User: The target is phenyloxazoline synthase MbtB from Actinomycetes.

Target sequence: MDKSPNPTEQDLRETLAPLLGIDPAEIDPDANLVVLGLSSLEIMRLISRWRKSGVPAQFDALVAAPTLNGWIAHFAAVTGAPAVESGTGR

Starting antibody Fv, numbered sequentially along each chain: VH: QVQLVQSGAEVKKPGASVKVSCKGSGYTFKSNAIHWVRQAPGQRLEWIGEIKPARGLTKYNQKFKGRVTLTVDISASTAYMELSSLRSEDTAVYYCARVEILGYLGIWGQGTLVTVSS VL: DVVMTQSPLSLPVTPGEPASISCRSSQSLYAVDGNNLVNWYLQKPGQSPQLLIYGASNRFSGVPDRFSGSGSGTDFTLKISRVEAEDVGVYYCMQILEEPLTFGQGTKVEIK

The two are predicted to dock like this:
Amino acid sequence: MDKSPNPTEQDLRETLAPLLGIDPAEIDPDANLVVLGLSSLEIMRLISRWRKSGVPAQFDALVAAPTLNGWIAHFAAVTGAPAVESGTGR
Amino acid sequence: QVQLVQSGAEVKKPGASVKVSCKGSGYTFKSNAIHWVRQAPGQRLEWIGEIKPARGLTKYNQKFKGRVTLTVDISASTAYMELSSLRSEDTAVYYCARVEILGYLGIWGQGTLVTVSS
Amino acid sequence: DVVMTQSPLSLPVTPGEPASISCRSSQSLYAVDGNNLVNWYLQKPGQSPQLLIYGASNRFSGVPDRFSGSGSGTDFTLKISRVEAEDVGVYYCMQILEEPLTFGQGTKVEIK
């Protein structure tokens, strides 16, 4: 097994930055992404993309904890990968 | 009550630029993204791009990247589309549309005919 | 790009009769929780497009209940249970799952 299909924290930052209009490095990992302006359509599109790449992300879970840290934990839970990578405590 | 009102028809020569305006009324302008769509004669509708007014975020159909610029003036409740280096195939009716909940284009402007001819 | 293919492209109808328009996508438009990211629009002669159906099957505000949408995945249908004179125009399906957003070719409905 070469690599987890899960987006890294940096992958998420690069994906979300253009959707939010915030520098990737400046996204607070515990900030509410919906409050920052991420739309439900954008979340549904991301889920569609992630499911195609082998990450069965769930809409209810993502909107229940709409943060970088919450999403990383969700990806780990749905793929069986370790929840804690380099993004803990950011 | 919600309305999008666009600027009037334009006639341009190849190589020129055109700037179409789209004024929103009846709602909080910065709360909804604006999409731009065009329809050339006898052709299907074609998506140009999207702008989110609050921070001026844009997304473009790659077909138009480099030639199209979307902007907003929040204080005037107006979105703008500028298309440069015009060609005859850019002759079309240009529409603005407001994004509704879940991403649907529910409210459309009346359209602006842009004619490019020598 | 996601290709949207409509059929028929021309649909002459008699007032009071049903009409049915098909739209097929080159890839699944299912996103999550039964949501298919497909819209239907009517462009009446000389007018801008107006939204009829969103999410494959939901009528937009003010749209008469003679309009209905159905389908999932790659195959979608718009039905008009009884066509009225005001329903003439060109009907488009549109997908919003993938960028660029893409439309079908249009189906011209006209009174025969």
């Amino acid at each position: 097994m070469d690599k987890s299909p899960n987006p890294t924290e940096q992958d998420l930052r690069e994906t979300l930055a253009p959707l939010l209009g915030i520098d990737p490095a400046e996204i607070d990992p515990d900030a509410n992404l919906v409050v920052l302006g991420l739309s439900s359509l954008e979340i549904m599109r991301l889920i569609s993309r992630w499911r195609k790449s082998g990450v069965p992300a769930q809409f209810d879970a993502l909107v229940a904890a709409p943060t970088l840290n919450g999403w990383i934990a969700h990806f780990a839970a749905v793929t069986g990968a370790p929840a804690v990578e380099s993004g803990t405590g950011r | 009550q919600v309305q999008l009102v666009q600027s009037g028809a334009e006639v341009k020569k190849p190589g020129a630029s055109v700037k179409v305006s789209c004024k929103g009324s009846g709602y909080t302008f910065k709360s909804n993204a604006i999409h731009w769509v065009r329809q050339a004669p006898g052709q299907r509708l074609e998506w140009i791009g999207e702008i989110k007014p609050a921070r001026g975020l844009t997304k473009y159909n790659q077909k138009f990247k480099g030639r199209v610029t979307l902007t907003v003036d929040i204080s005037a409740s107006t979105a703008y589309m500028e298309l440069s280096s015009l060609r005859s195939e850019d002759t079309a009716v240009y529409y603005c549309a407001r994004v509704e909940i879940l991403g649907y284009l529910g409210i459309w402007g009346q359209g602006t005919l842009v004619t490019v001819s020598s | 790009d996601v290709v949207m293919t409509q059929s028929p492209l021309s649909l002459p109808v008699t007032p009071g009769e049903p009409a049915s328009i098909s739209c097929r996508s080159s890839q699944s438009l299912y996103a999550v929780d039964g949501n298919n990211l497909v819209n239907w629009y009517l462009q009446k002669p000389g007018q801008s497009p107006q939204l009829l159906i969103y999410g494959a099957s939901n009528r937009f505000s003010g749209v008469p209940d003679r309009f209905s949408g159905s389908g999932s995945g790659t195959d979608f249908t718009l039905k008009i249970s009884r066509v009225e004179a005001e329903d003439v125009g060109v009907y488009y399906c549109m997908q919003i799952l993938e960028e660029p957003l893409t439309f079908g070719q249009g189906t011209k409905v006209e009174i025969k």

Model: The structures and changes in binding described here are all predictions, not measurements.

User: What happens with light Y30Q and light D33W?

Model: The modelled interaction gets weaker, so the start remains the incumbent. In CDR-L1, light Y30 has no consistent target contact and light D33 only grazes target F59. The variant cannot be placed reliably on the target, leaving it unclear whether the lost ring, the lost charge or the bulky tryptophan matters.

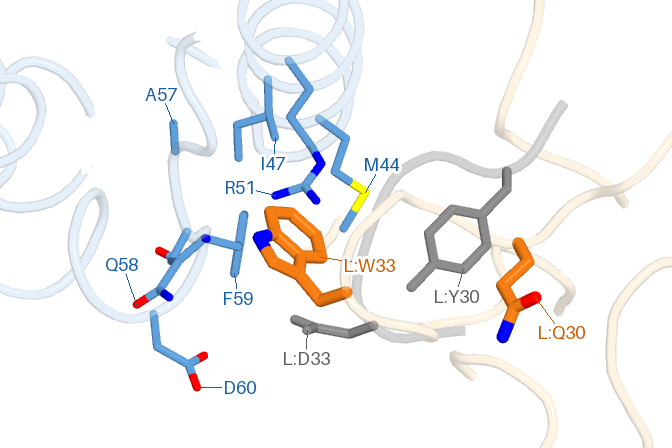
Light D33W and Y30Q near target M44, R51 and F59, with old side chains gray, new ones orange and target residues blue. In every panel, a dashed line is a polar contact in that particular model; only those that persist from model to model count as bonds in the text.

User: How about heavy R55Y with light L101D?

Model: Predicted binding is essentially unchanged, and neither mutation is kept. Heavy R55 in CDR-H2 hydrogen-bonds to the backbone of target L20 and L36, whereas tyrosine retains only the L36 bond. In CDR-L3, aspartate turns a marginal contact with target R45 into a salt bridge. The gain may offset the loss.

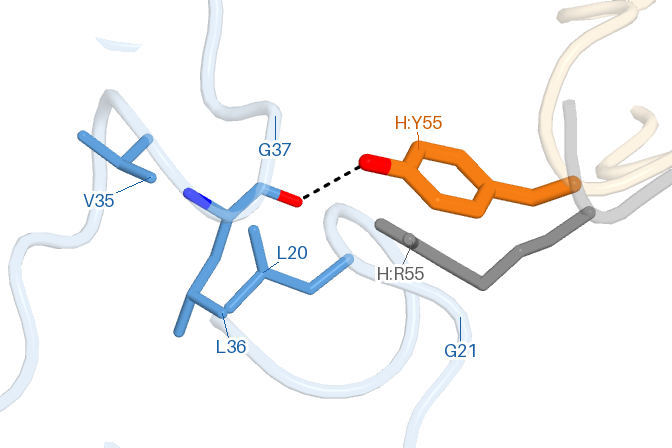
Heavy R55Y beside target L20, G21 and L36.

User: And heavy L57I with light Y30L?

Model: This pair is predicted to impair binding. Heavy L57 in CDR-H2 rests against target L20 and G21, where a helix gives way to a loop. Isoleucine branches closer to the backbone and might fit less well, but the new pose is uncertain, and light Y30 could matter despite lacking a steady contact.

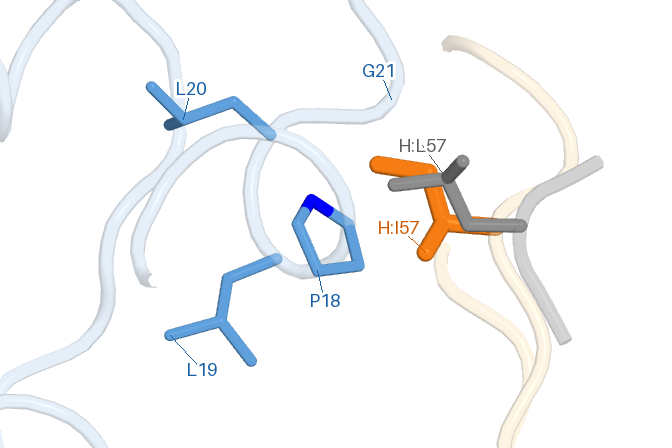
Heavy L57I beside target P18 through G21.

User: What do heavy R55I and heavy L57Q do together?

Model: The modelled interface deteriorates. Isoleucine has no side-chain donors for the target backbone that heavy R55 engages, and glutamine brings a polar amide to where heavy L57 packs. Either could contribute, though there is no dependable pose to check.

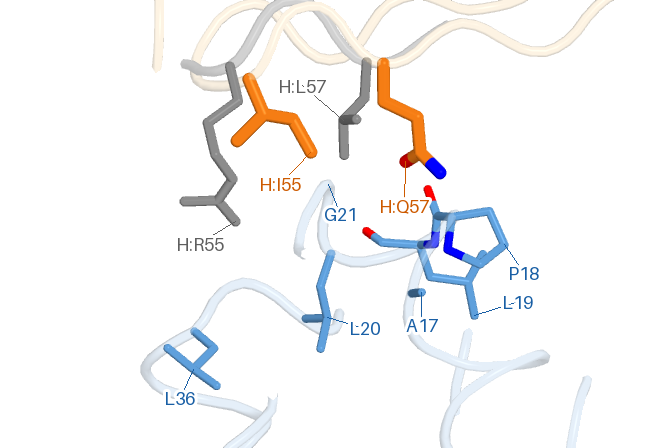
Heavy L57Q and R55I, overlaid on the earlier design's pose, near target L20, G21 and L36.

User: What about heavy K52L and light L97F?

Model: They weaken the modelled interaction. Heavy K52 forms a salt bridge with target E42 and a hydrogen bond to the backbone of target L19, while light L97 just brushes target R45. A leucine side chain can make neither of the lysine's bonds, a plausible cost, although the variant's placement is unresolved.

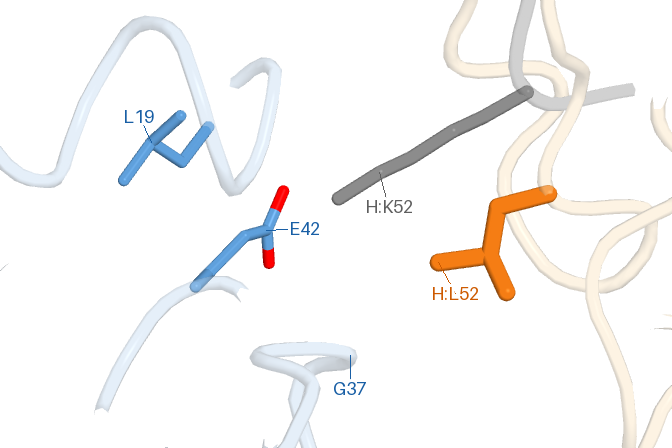
Heavy K52L with target L19, G37 and E42.

User: How do light A31L and light L97Y fare?

Model: The modelled interface improves greatly, and this design becomes the incumbent. In CDR-L1, light A31 hardly reaches target M44, but leucine packs against M44, R45 and S48 along the target helix. Light Y97 gains a backbone hydrogen bond to target R45. Fuller coverage of this helix probably helps, though neither mutation is tested alone.

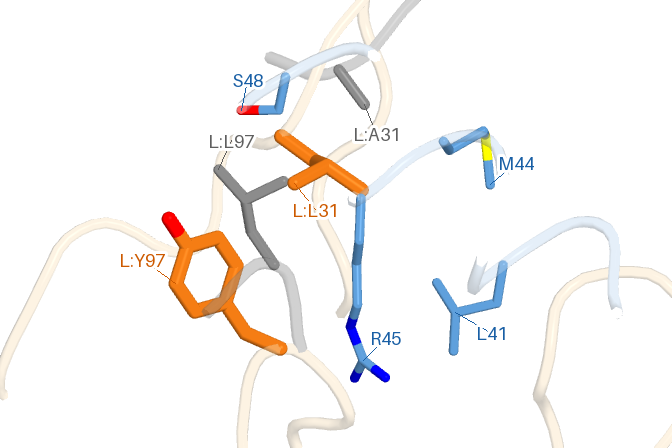
Light A31L and L97Y with target L41, M44, R45 and S48.

User: From there, what about heavy L57W and light L31T?

Model: The modelled interaction gets much weaker, so both leucines stay. In the incumbent, heavy L57 lies against target L19, L20 and G21, and light L31 covers the helix around target M44. Tryptophan may crowd the first site, and the smaller, polar threonine may underfill the second, but no trustworthy pose confirms this.

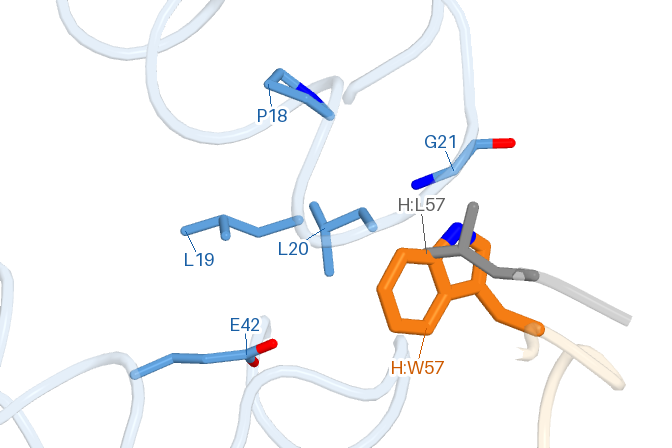
Heavy L57W near target L19, L20, G21 and E42.

User: What comes of heavy A54L with light L101Y?

Model: The pair is predicted to improve binding, and both are carried forward. Heavy A54 in CDR-H2 has no stable contact, whereas leucine reaches target L36. Light position 101 goes from no steady contact in the incumbent to a faint one with target R45. The hydrophobic leucine pairing is the more visible explanation, but the tyrosine may contribute.

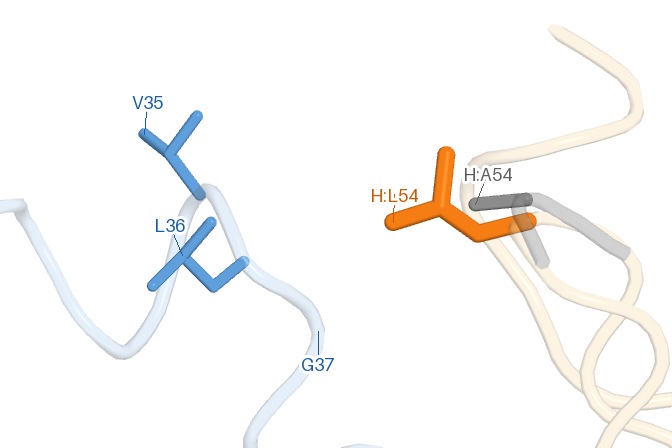
Heavy A54L beside target V35, L36 and G37.

User: And light L31F with light Y101F?

Model: The modelled interface deteriorates sharply, and the incumbent stands. Light F31 still packs against target M44, R45 and S48, and light F101 trades a glancing contact with R45 for packing against target L41. Heavy K59 also gains a salt bridge to target E42, and light V32 meets target R51. These contacts do not explain the decline.

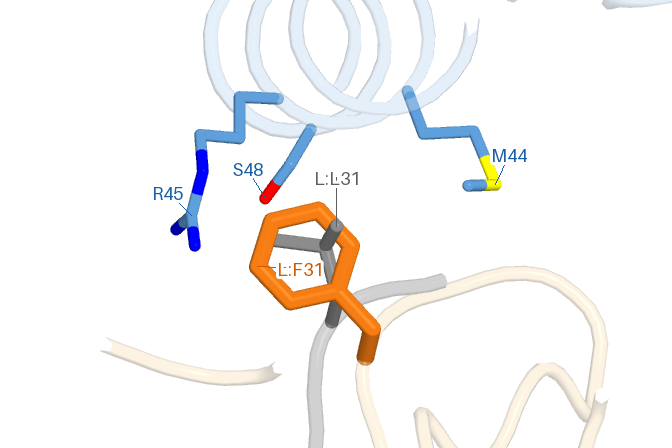
Light L31F with target M44, R45 and S48.

User: What about heavy L57S and heavy L102N?

Model: They are predicted to impair binding. Heavy L57 packs against target L19 and G21, but serine only skims that stretch. In CDR-H3, heavy L102 has a backbone hydrogen bond to target S40, which gives way to a slight touch on target L41 with asparagine. The polar replacements appear to loosen both sites.

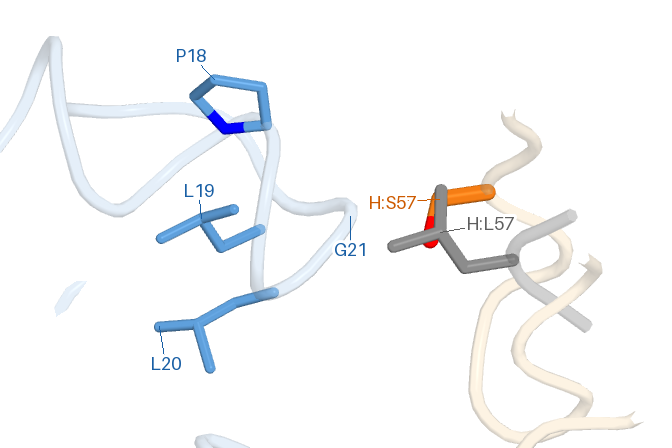
Heavy L57S beside target P18 through G21.

User: How does the design with light L31Y and light L37I do?

Model: Its modelled interaction is far weaker. Light Y31 loses leucine's hold on the target helix, and light I37 gives up packing on target L41, merely grazing M44. Heavy L57 also loses target L19. A new salt bridge between heavy K59 and target E42 apparently cannot compensate for the lost packing.

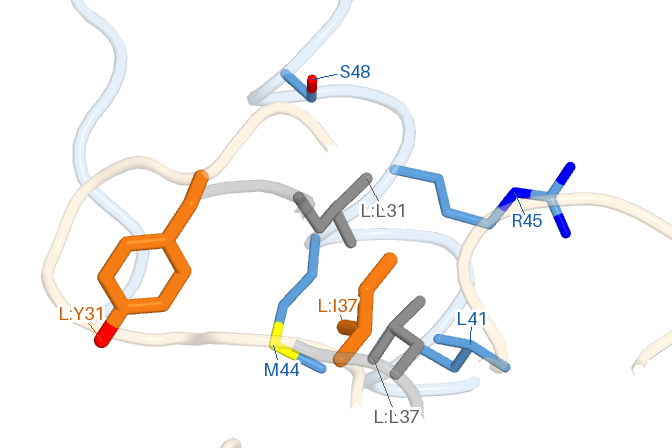
Light L31Y and L37I with target L41, M44, R45 and S48.

User: What if heavy L57W comes with light D33G?

Model: A large loss of binding is predicted. Light D33 forms a salt bridge with target R51 in the incumbent, which glycine cannot do, and tryptophan again replaces the leucine lying against target G21. The variant has no reliable pose, and the two effects cannot be separated.

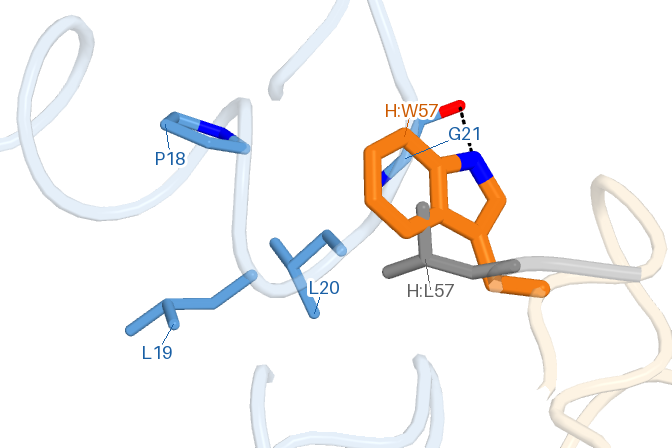
Heavy L57W beside target P18 through G21.

User: What happens with heavy K30T and light N35L?

Model: The modelled interaction gets stronger, making this the incumbent. Heavy position 30, in CDR-H1, has no steady contact with either residue. Light position 35 packs against target M44 before and after, but leucine may suit the nonpolar methionine better than an amide does. Elsewhere, heavy L102 gains packing on target S40, light V32 on target R51, and light L31 adds a backbone hydrogen bond to target S48. Either mutation could underlie these shifts.

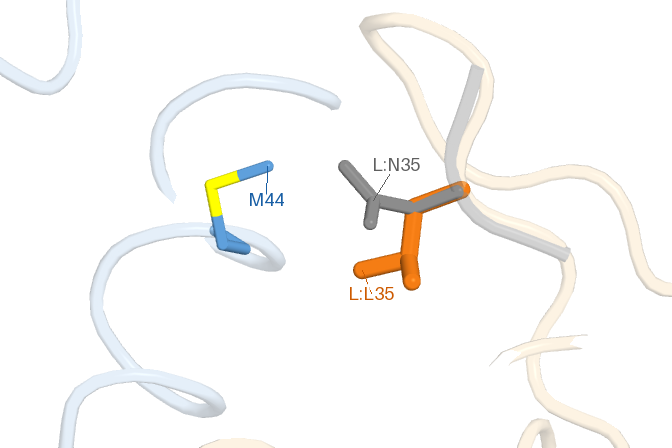
Light N35L beside target M44.

User: And light I96L with light Y97R?

Model: The modelled interface holds about level, so the incumbent stays. Both CDR-L3 positions keep their backbone hydrogen bonds to target R45, which may explain the tolerance, even though the new arginine sits near the positive charges of target R45 and K52.

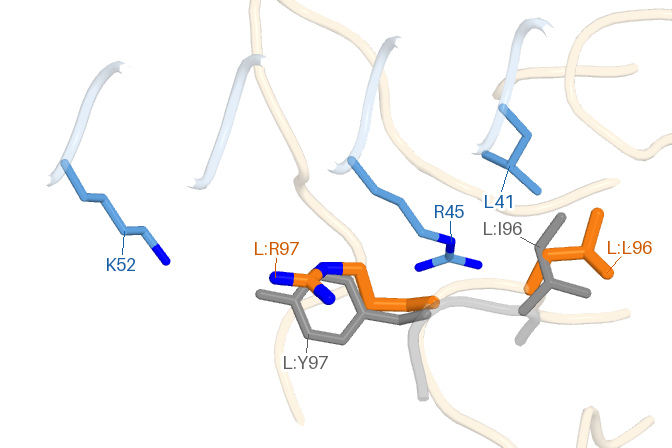
Light Y97R and I96L with target L41, R45 and K52.

User: What about heavy L57H and light Y97D?

Model: Together they are predicted to impair binding severely. Histidine puts a polar ring where heavy L57 meets target L20 and G21. Aspartate might seem a good partner for target R45, but light Y97's bond to it is a backbone one, so opposite charge guarantees nothing. The pose is too uncertain to assign a cause.

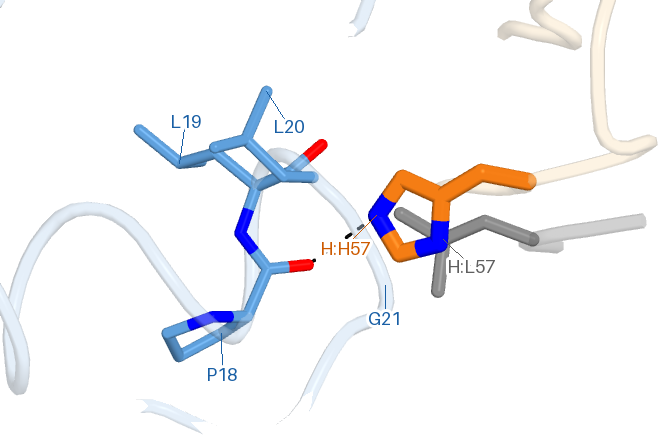
Heavy L57H beside target P18 through G21.

User: How do heavy I101F and heavy G103D fare?

Model: Predicted binding stays about the same, and they are not adopted. In CDR-H3, heavy F101 keeps isoleucine's packing on target S40 and adds target F59. Where glycine scarcely meets target L41, heavy D103 packs against it and hydrogen-bonds to target S39. Light I96 also reaches L41. Why these additions bring no benefit is not evident.

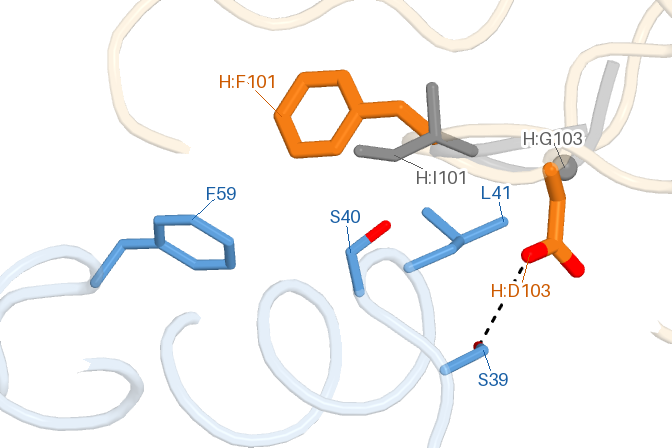
Heavy G103D and I101F with target S39, S40, L41 and F59.

User: Which design ranks highest overall?

Model: It carries heavy K30T and A54L with light A31L, N35L, L97Y and L101Y. Its interface is modelled with confidence, and its predicted binding is far better than the start's.

Its sequence: VH: QVQLVQSGAEVKKPGASVKVSCKGSGYTFTSNAIHWVRQAPGQRLEWIGEIKPLRGLTKYNQKFKGRVTLTVDISASTAYMELSSLRSEDTAVYYCARVEILGYLGIWGQGTLVTVSS VL: DVVMTQSPLSLPVTPGEPASISCRSSQSLYLVDGLNLVNWYLQKPGQSPQLLIYGASNRFSGVPDRFSGSGSGTDFTLKISRVEAEDVGVYYCMQIYEEPYTFGQGTKVEIK

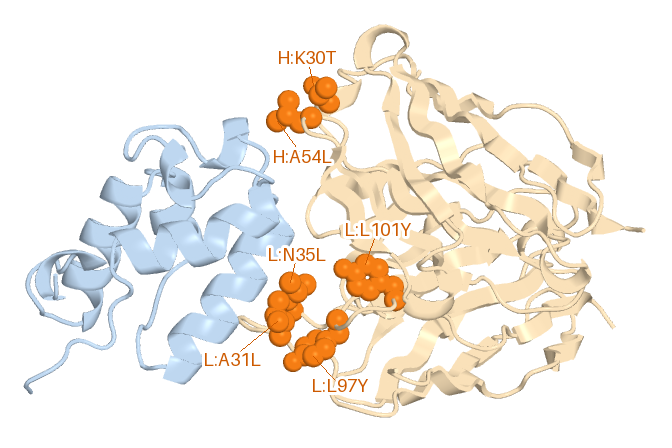
The whole final complex, with the target pale blue, the binder pale orange and side chains that differ from the start as orange spheres.

User: What does this target want from a binder?

Model: The predictions favor medium-sized aliphatic side chains along the target helix from S40 to R51: leucines at light 31, 35 and 37, with light V32 alongside and an acidic light D33 facing target R51. Light 96 and 97 hold target R45 through backbone bonds and tolerate some change, while heavy I101 and L102 cover target S40.

In CDR-H2, they favor leucine at heavy 54 against target L36 and at heavy 57 against target L20 and G21. Basic heavy K52 pairs with target E42 and, like heavy R55, hydrogen-bonds to the target backbone.

The predictions argue against replacing heavy L57 or light L31, whether with aromatic or polar residues, and against removing the charge of heavy K52 or light D33, though all this evidence comes from paired mutations. Extra salt bridges or aromatic contacts do not by themselves ensure a stronger modelled interaction.